Tuning a nanobody against a DUF1033 family protein

The target is a DUF1033 family protein from Bacillaceae: MKQTWTVLTTKSDAEPWWFFEGWERDIVSERKFESRQAALDAFLEEMKALKRQYPESKRKRENTIAFWNPEEISFCEACDDDLQLYHGLVIFEGNKPMDIHEEDIILEVNRTVGQV

The starting nanobody, numbered sequentially along its chain: QVQLVESGGGLVQAGGSLRLSCAASGRTFSIEAMGWFRQAQGKEREFVATIIWDSRKKYYTNSVKGRFTISRDDATNTVYLQMNSLKPEDTAIYYCAAIVDGGWVFLPSPAGYNYWGQGTQVTVSS

Folding the sequences together gives this model.
């Protein structure tokens, strides 16, 4: 079986580390890689691009990052409330968020986005 | 350590209402989500509702949408489940559950919830 890595972006009224049933419908872009390093390079590139585009960000560990504009909100009928809209960035190894071990990647993510 | 204490269960006639409460207490903790699961006799524990703390997003299982409302009180770290239009099928032990200092989570799986209450019985009679 060939190992795959996937860099995903999402748009959702919850942070990208909450994988609700049907969360795949929130995927905006999906890039698949056969190389761990190629996936990590793409992830960092997208992180920097999103950081320049959105004034706010936060992360869970190094593998799931939320970006947002406070003015971008969306009504959630089930919540009966206006919720913050999040632009998510996630890196998968197979079918779950990737465990990132590379110290240079960890440092770059930590330097760029604060952990919640 | 976080302790979850449920209250508000009881016996009610079909069509009636109950309000469940769950208070989280303990040493320093950061709640990320709180919710409710239920278990009818002879059945597996099933998801009912959850609220995500920061985003305030609410998620309900289909069988309770429109009848149950989850809410919270940040000052007391308490979550509530308002249950209206109760049916005999809602009879179960209701468990409060929380995600505290977690990572990424596939919801509505119970595996992501790391703290659980003792449960409160809800019985709905015809």
């Amino acid at each position: 079986m060939k190992q795959t890595w996937t860099v995903l972006t999402t748009k959702s009224d919850a942070e990208p580390w909450w994988f609700f049933e049907g969360w795949e419908r929130d995927i905006v872009s999906e890039r698949k890689f056969e190389s761990r390093q190629a996936a990590l390079d793409a992830f960092l590139e997208e992180m920097k691009a999103l950081k320049r585009q959105y004034p706010e960000s936060k992360r869970k560990r190094e593998n799931t990052i939320a970006f947002w504009n406070p003015e971008e909100i969306s009504f959630c009928e089930a919540c009966d409330d206006d919720l913050q809209l999040y632009h998510g960035l996630v890196i998968f190894e197979g079918n779950k968020p990737m465990d990132i071990h590379e110290e240079d990647i960890i440092l770059e993510v930590n330097r760029t986005v604060g952990q919640v | 350590q976080v302790q979850l204490v449920e209250s508000g269960g009881g016996l009610v006639q079909a069509g009636g209402s109950l309000r469940l409460s769950c208070a989280a207490s303990g040493r320093t903790f950061s709640i990320e989500a709180m919710g409710w699961f239920r278990q009818a006799q002879g059945k597996e524990r099933e998801f009912v509702a959850t609220i995500i703390w920061d985003s305030r997003k609410k998620y309900y299982t289909n069988s309770v949408k429109g009848r149950f409302t989850i809410s919270r009180d940040d000052a007391t770290n308490t979550v509530y489940l308002q249950m209206n239009s109760l049916k005999p099928e809602d009879t179960a032990i209701y468990y409060c559950a929380a995600i505290v200092d977690g990572g990424w989570v596939f919801l509505p799986s119970p595996a992501g919830y790391n703290y659980w209450g003792q449960g409160t019985q809800v019985t709905v009679s015809s």

All structures here are computed, so every effect on binding is a prediction rather than a measurement.

Round 1 makes D54Y, S55D and R56H in the nanobody's CDR2, for a large predicted loss. The variant cannot be placed reliably on the target. In the parent sequence, R56 forms a salt bridge with target D81, which a shorter, mostly neutral histidine is unlikely to keep. S55D also puts an acid near target D13 and E15. The original sequence is kept.

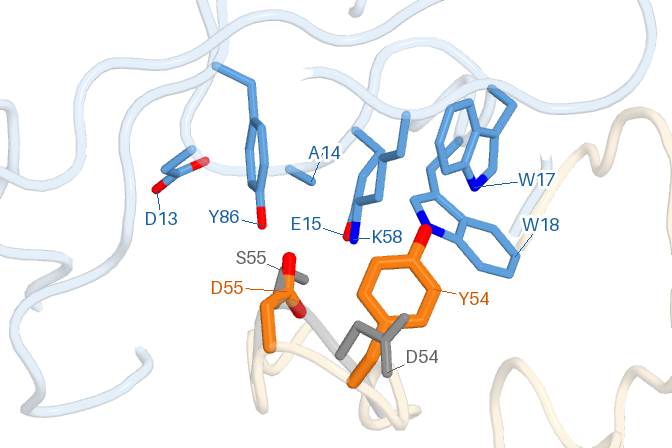
D54Y and S55D overlaid on the parent's pose near target D13, A14 and E15, with old side chains gray, new ones orange and target residues blue. Here and below, any dashes link polar atoms that lie close in one sampled model; a bond that most other predictions lack is treated as absent in the text.

Round 2 tries S55D, K58Y and L107M, and the predicted loss is large. M107 in CDR3 preserves the leucine's contacts with target W18 and F20 and its backbone hydrogen bond to F19, so the trouble more likely lies in CDR2. There, D55 sits close to the like-charged target E15, Y58 gives up the contact with target C79, and R56 loses its salt bridge.

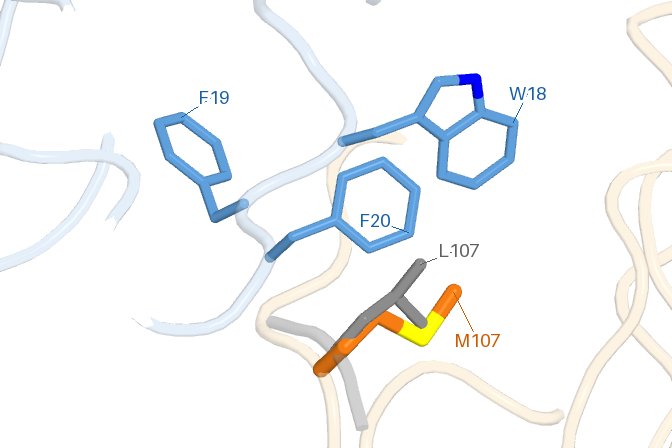
L107M beside target W18, F19 and F20.

Round 3 combines E32V, I52V and D54K. The result is a large predicted loss, with no dependable binding mode. Valine cannot replace the salt bridge from E32 in CDR1 to target K60, and trimming I52 may loosen its fit against target W18 and F20.

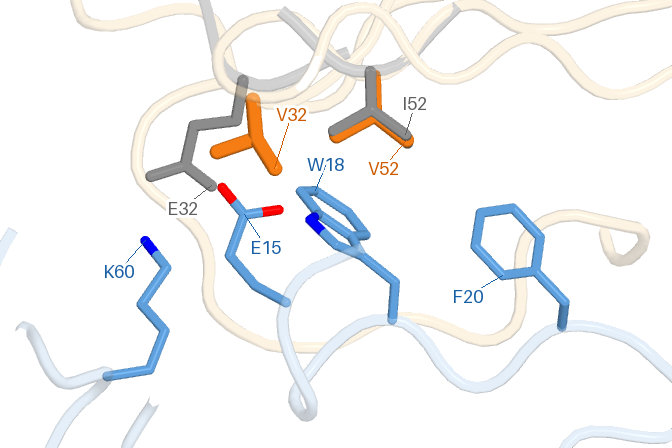
E32V and I52V overlaid on the parent's pose near target W18, F20 and K60.

In round 4, I52P, R56I and L107Y bring a large predicted loss and leave the docking uncertain. Both I52 and L107 normally lie against target W18 and F20. Proline may distort the backbone at the first, tyrosine may crowd the second, and I56 has no charge to offer target D81.

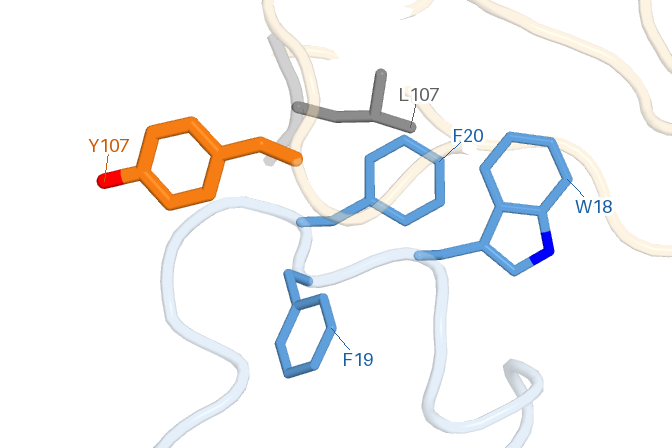
L107Y with target W18, F19 and F20.

Round 5 introduces K58E, Y59N and W104A, giving a predicted loss. The broad ring of W104 in CDR3 covers target W17, F19, K96 and P97. Alanine still reaches all but K96, though with far less surface to bury. N59 stays against target F20, while E58 drops the contact with C79. The starting sequence remains the parent.

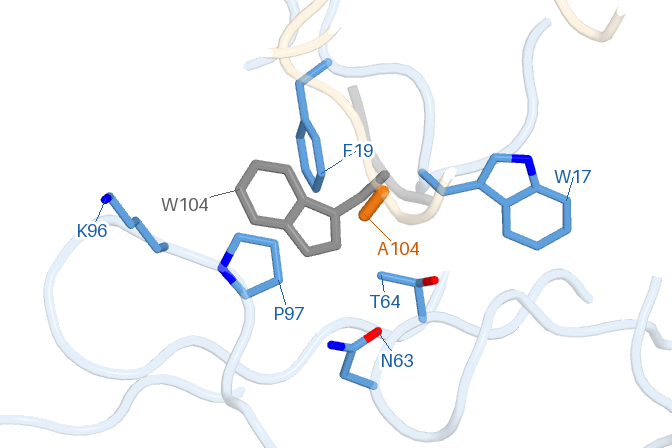
W104A among target W17, F19, K96 and P97.

Round 6 makes K58T, G102R and G112D, for a predicted gain. The contacts do little to explain it. T58 only grazes target A78 and C79, R102 retains the glycine's backbone hydrogen bond to target K60, and position 112 stays out of regular contact. Nearby, the nanobody's F106 picks up target P97. Replacing two glycines might steady CDR3, but that is an inference. This variant becomes the parent sequence.

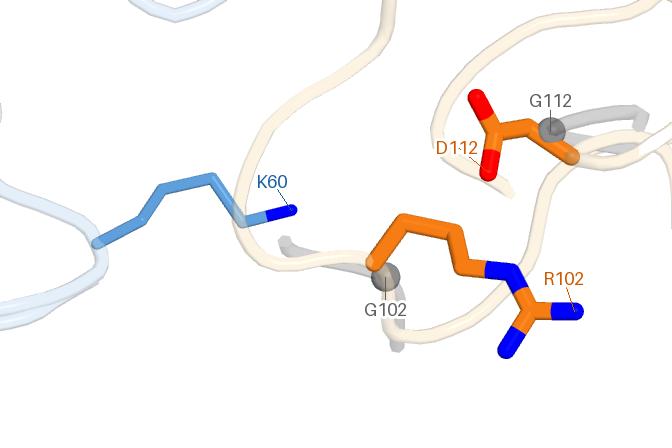
G102R and G112D, shown with target K60.

With R56W, Y59K and R102K, round 7 produces a large predicted loss. R56 only brushes target C79, D81 and L83 in this parent, and tryptophan loses even that. K59 still meets target F20 but lacks the tyrosine's hydrogen bond to E21. K102 keeps the backbone bond to target K60, so the visible damage is mostly around CDR2.

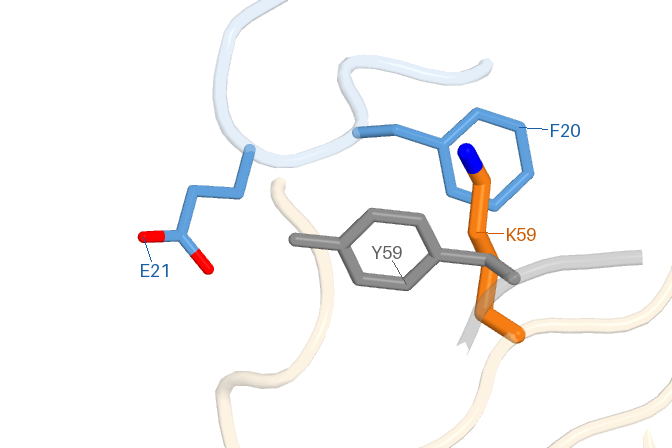
Y59K next to target F20 and E21.

Round 8 tests E32Y, S55E and F106W. A large predicted loss follows, and the model finds no convincing complex. E32Y removes the acid paired with target K60, while S55E adds one beside target D13 and E15. Tryptophan may also be too bulky where F106 meets target F19, K96 and P97.

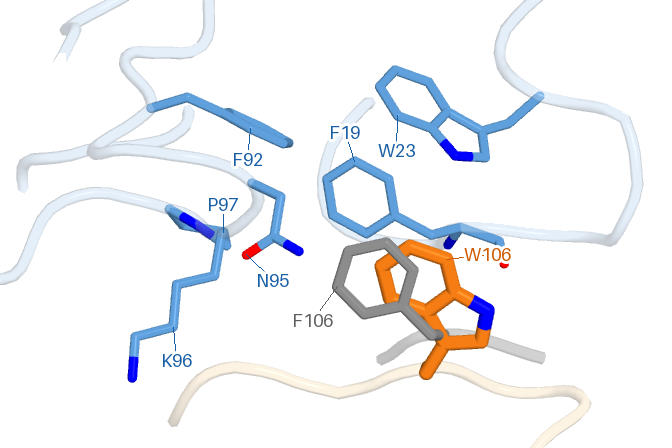
F106W near target F19, K96 and P97.

Round 9 brings R56K, Y59Q and G103A, with essentially no predicted change. K56 forms a salt bridge with target D81, as arginine did at the start. Q59 holds the contact with target F20 but not the bond to E21, and the new methyl of A103 rests against target R61. Small benefits and costs may cancel, and the round 6 parent stays.

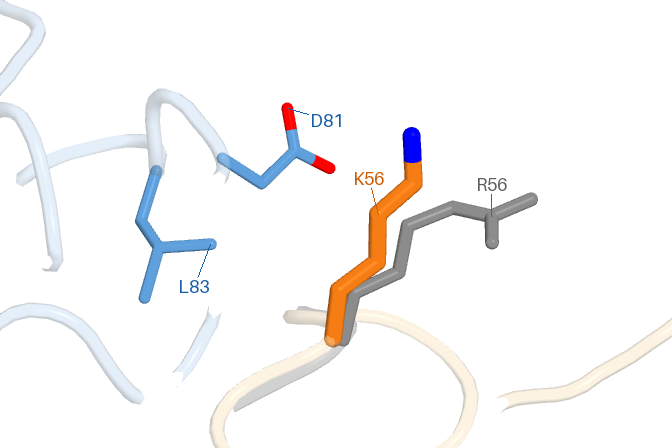
R56K with target D81 and L83.

Round 10 changes CDR3 with G103A, W104F and F106L, and predicted binding holds about level. F104 keeps an aromatic ring against target F19 and P97, while L106 retains only a glancing contact with F19. A103 meets target K60 and R61, and the nanobody's D101 gains salt bridges to both, perhaps offsetting the smaller side chains. These mutations are not carried forward.

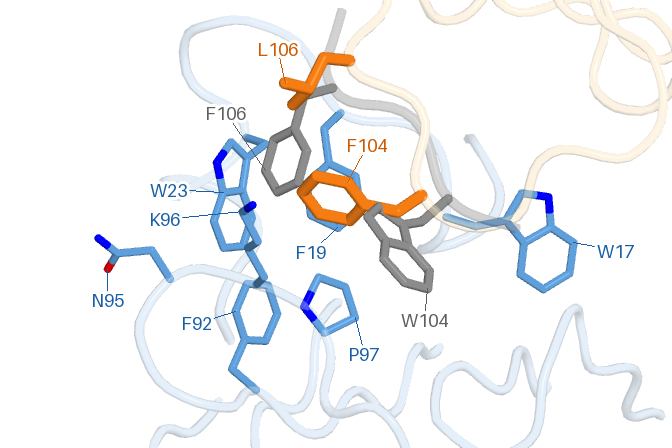
W104F and F106L near target W17, F19, K96 and P97.

In round 11, I52Y, S55A and F106V lead to a large predicted loss with no trustworthy placement. Tyrosine may overfill the space I52 occupies beside target W18 and F20, and valine offers less reach toward target F19. Alanine adds no charge at 55, so repulsion cannot explain every loss involving that position.

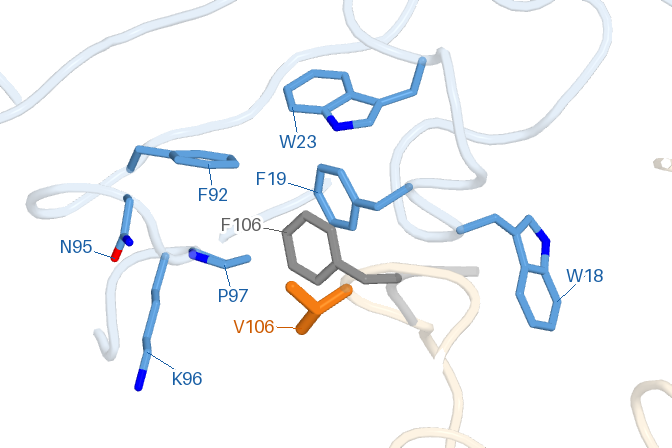
F106V with target F19, K96 and P97.

Round 12 combines S55F, I99A and G103L, at a large predicted loss. The binding mode is unresolved, so any explanation rests on the parent. There, S55 and G103 just skim the target, near E15 and R61 respectively, and may have little room to grow. I99A removes most of a side chain that leans on target W18.

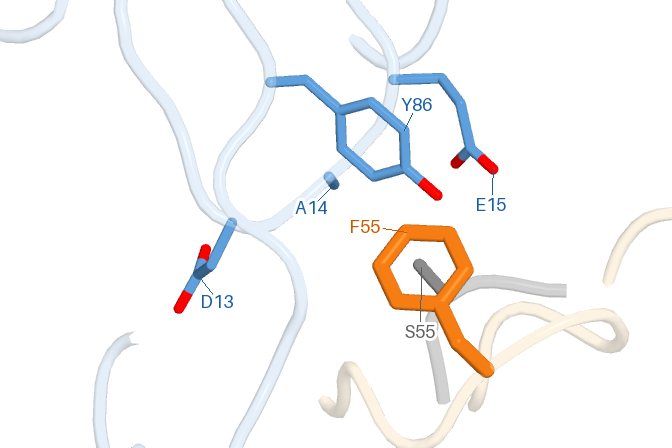
S55F overlaid on the parent's pose near target D13, A14, E15 and Y86.

Round 13 tries W53F, D54H and I99V and yields a predicted gain. D54 sat near the like-charged target E15, whereas histidine hydrogen bonds to both E15 and the target's K58. Relieving that repulsion is a plausible cause, though Y54 and K54 removed the acid too and appeared in losing combinations. V99 still contacts target W18, and position 53 has no lasting contact either way. Elsewhere, D101 pairs with target R61, and framework F47 meets target F20 as I52 and L107 leave it. This is the new parent sequence.

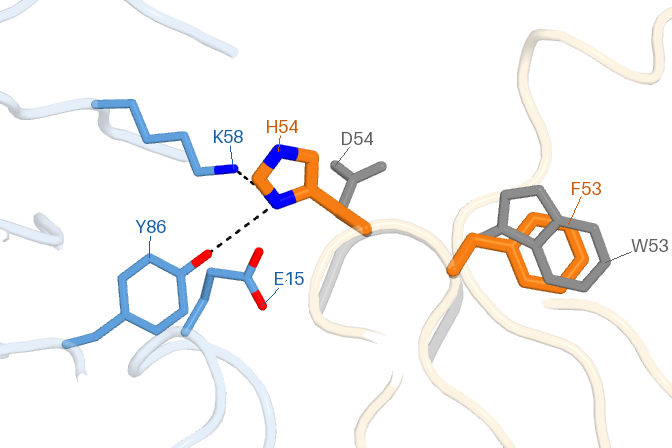
D54H and W53F, shown with target E15, K58 and Y86.

Round 14 makes Y59A, G103V and L107F, for a large predicted loss. F107 keeps the backbone bond to target F19 but trades W18 for F20 and E21. A59 offers target F20 only a methyl group. V103 presses against target R61, and the salt bridge from D101 to R61 disappears, possibly through crowding. The parent is unchanged.

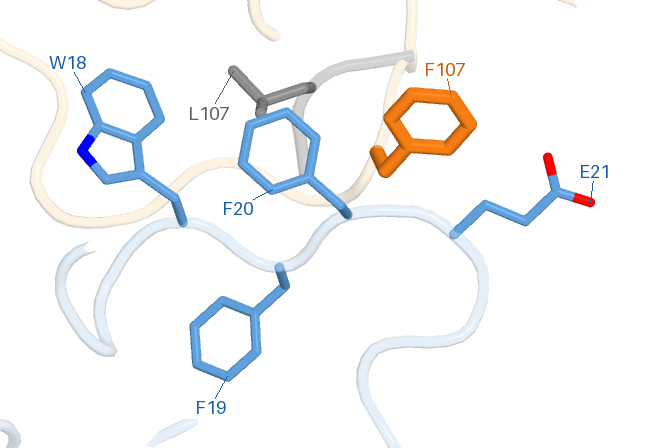
L107F beside target W18, F19, F20 and E21.

Round 15 applies E32D, H54S and T58K, and the outcome is a predicted gain. The shorter D32 keeps both the contact with target W18 and the salt bridge to K60. S54 hydrogen bonds to target E15, though no longer to the target's K58. The nanobody's restored K58 again lies against target C79. These modest shifts do not reveal which mutation matters most, and all three are kept.

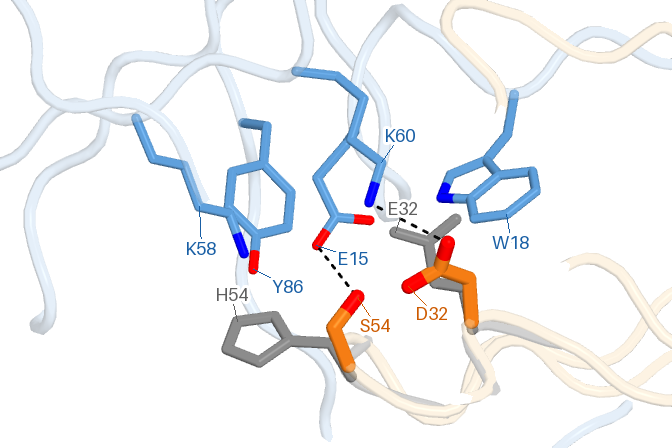
H54S and E32D with target E15, W18, K58 and K60.

The round 15 design is the best overall, with a confidently modelled interface and a large predicted gain over the start. It carries E32D, W53F, D54S, I99V, G102R and G112D: QVQLVESGGGLVQAGGSLRLSCAASGRTFSIDAMGWFRQAQGKEREFVATIIFSSRKKYYTNSVKGRFTISRDDATNTVYLQMNSLKPEDTAIYYCAAVVDRGWVFLPSPADYNYWGQGTQVTVSS

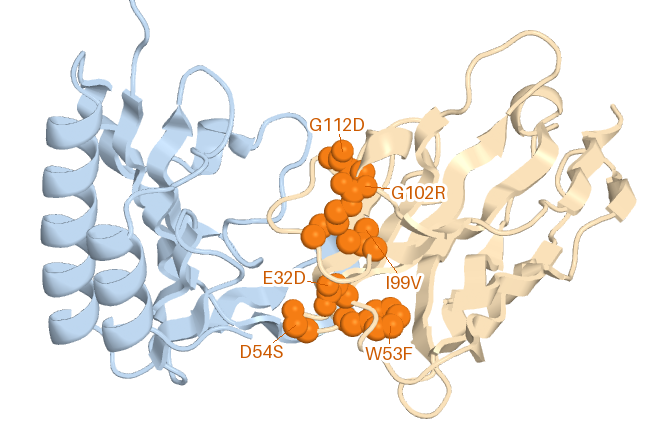
The final complex, with the target pale blue, the nanobody pale orange and side chains that differ from the start as orange spheres.

The predictions favor a binder that covers the target's aromatic stretch from W17 to F20. The nanobody's V105 and L107 grip it through backbone hydrogen bonds, while A33, I52 and V99 gather around target W18, and F47, Y59, F106 and P108 around F20. Position 104 appears to want an aromatic ring facing target F19 and P97, and a mid-sized aliphatic side chain suits 99.

Around that core, the models favor complementary polar groups: acids at binder positions 32 and 101 for target K60 and R61, arginine or lysine at 56 for D81, and lysine at 57 for D13. At 54, serine or histidine supplies a hydrogen bond to target E15.

The changes to avoid are acids near target D13 and E15, loss of the charge at 32 or 56, and anything larger than alanine at 103. I52, S55 and L107 look safest left alone, since every variant replacing one of them is a large predicted loss. Because mutations always come in groups here, these preferences are patterns across rounds rather than isolated effects.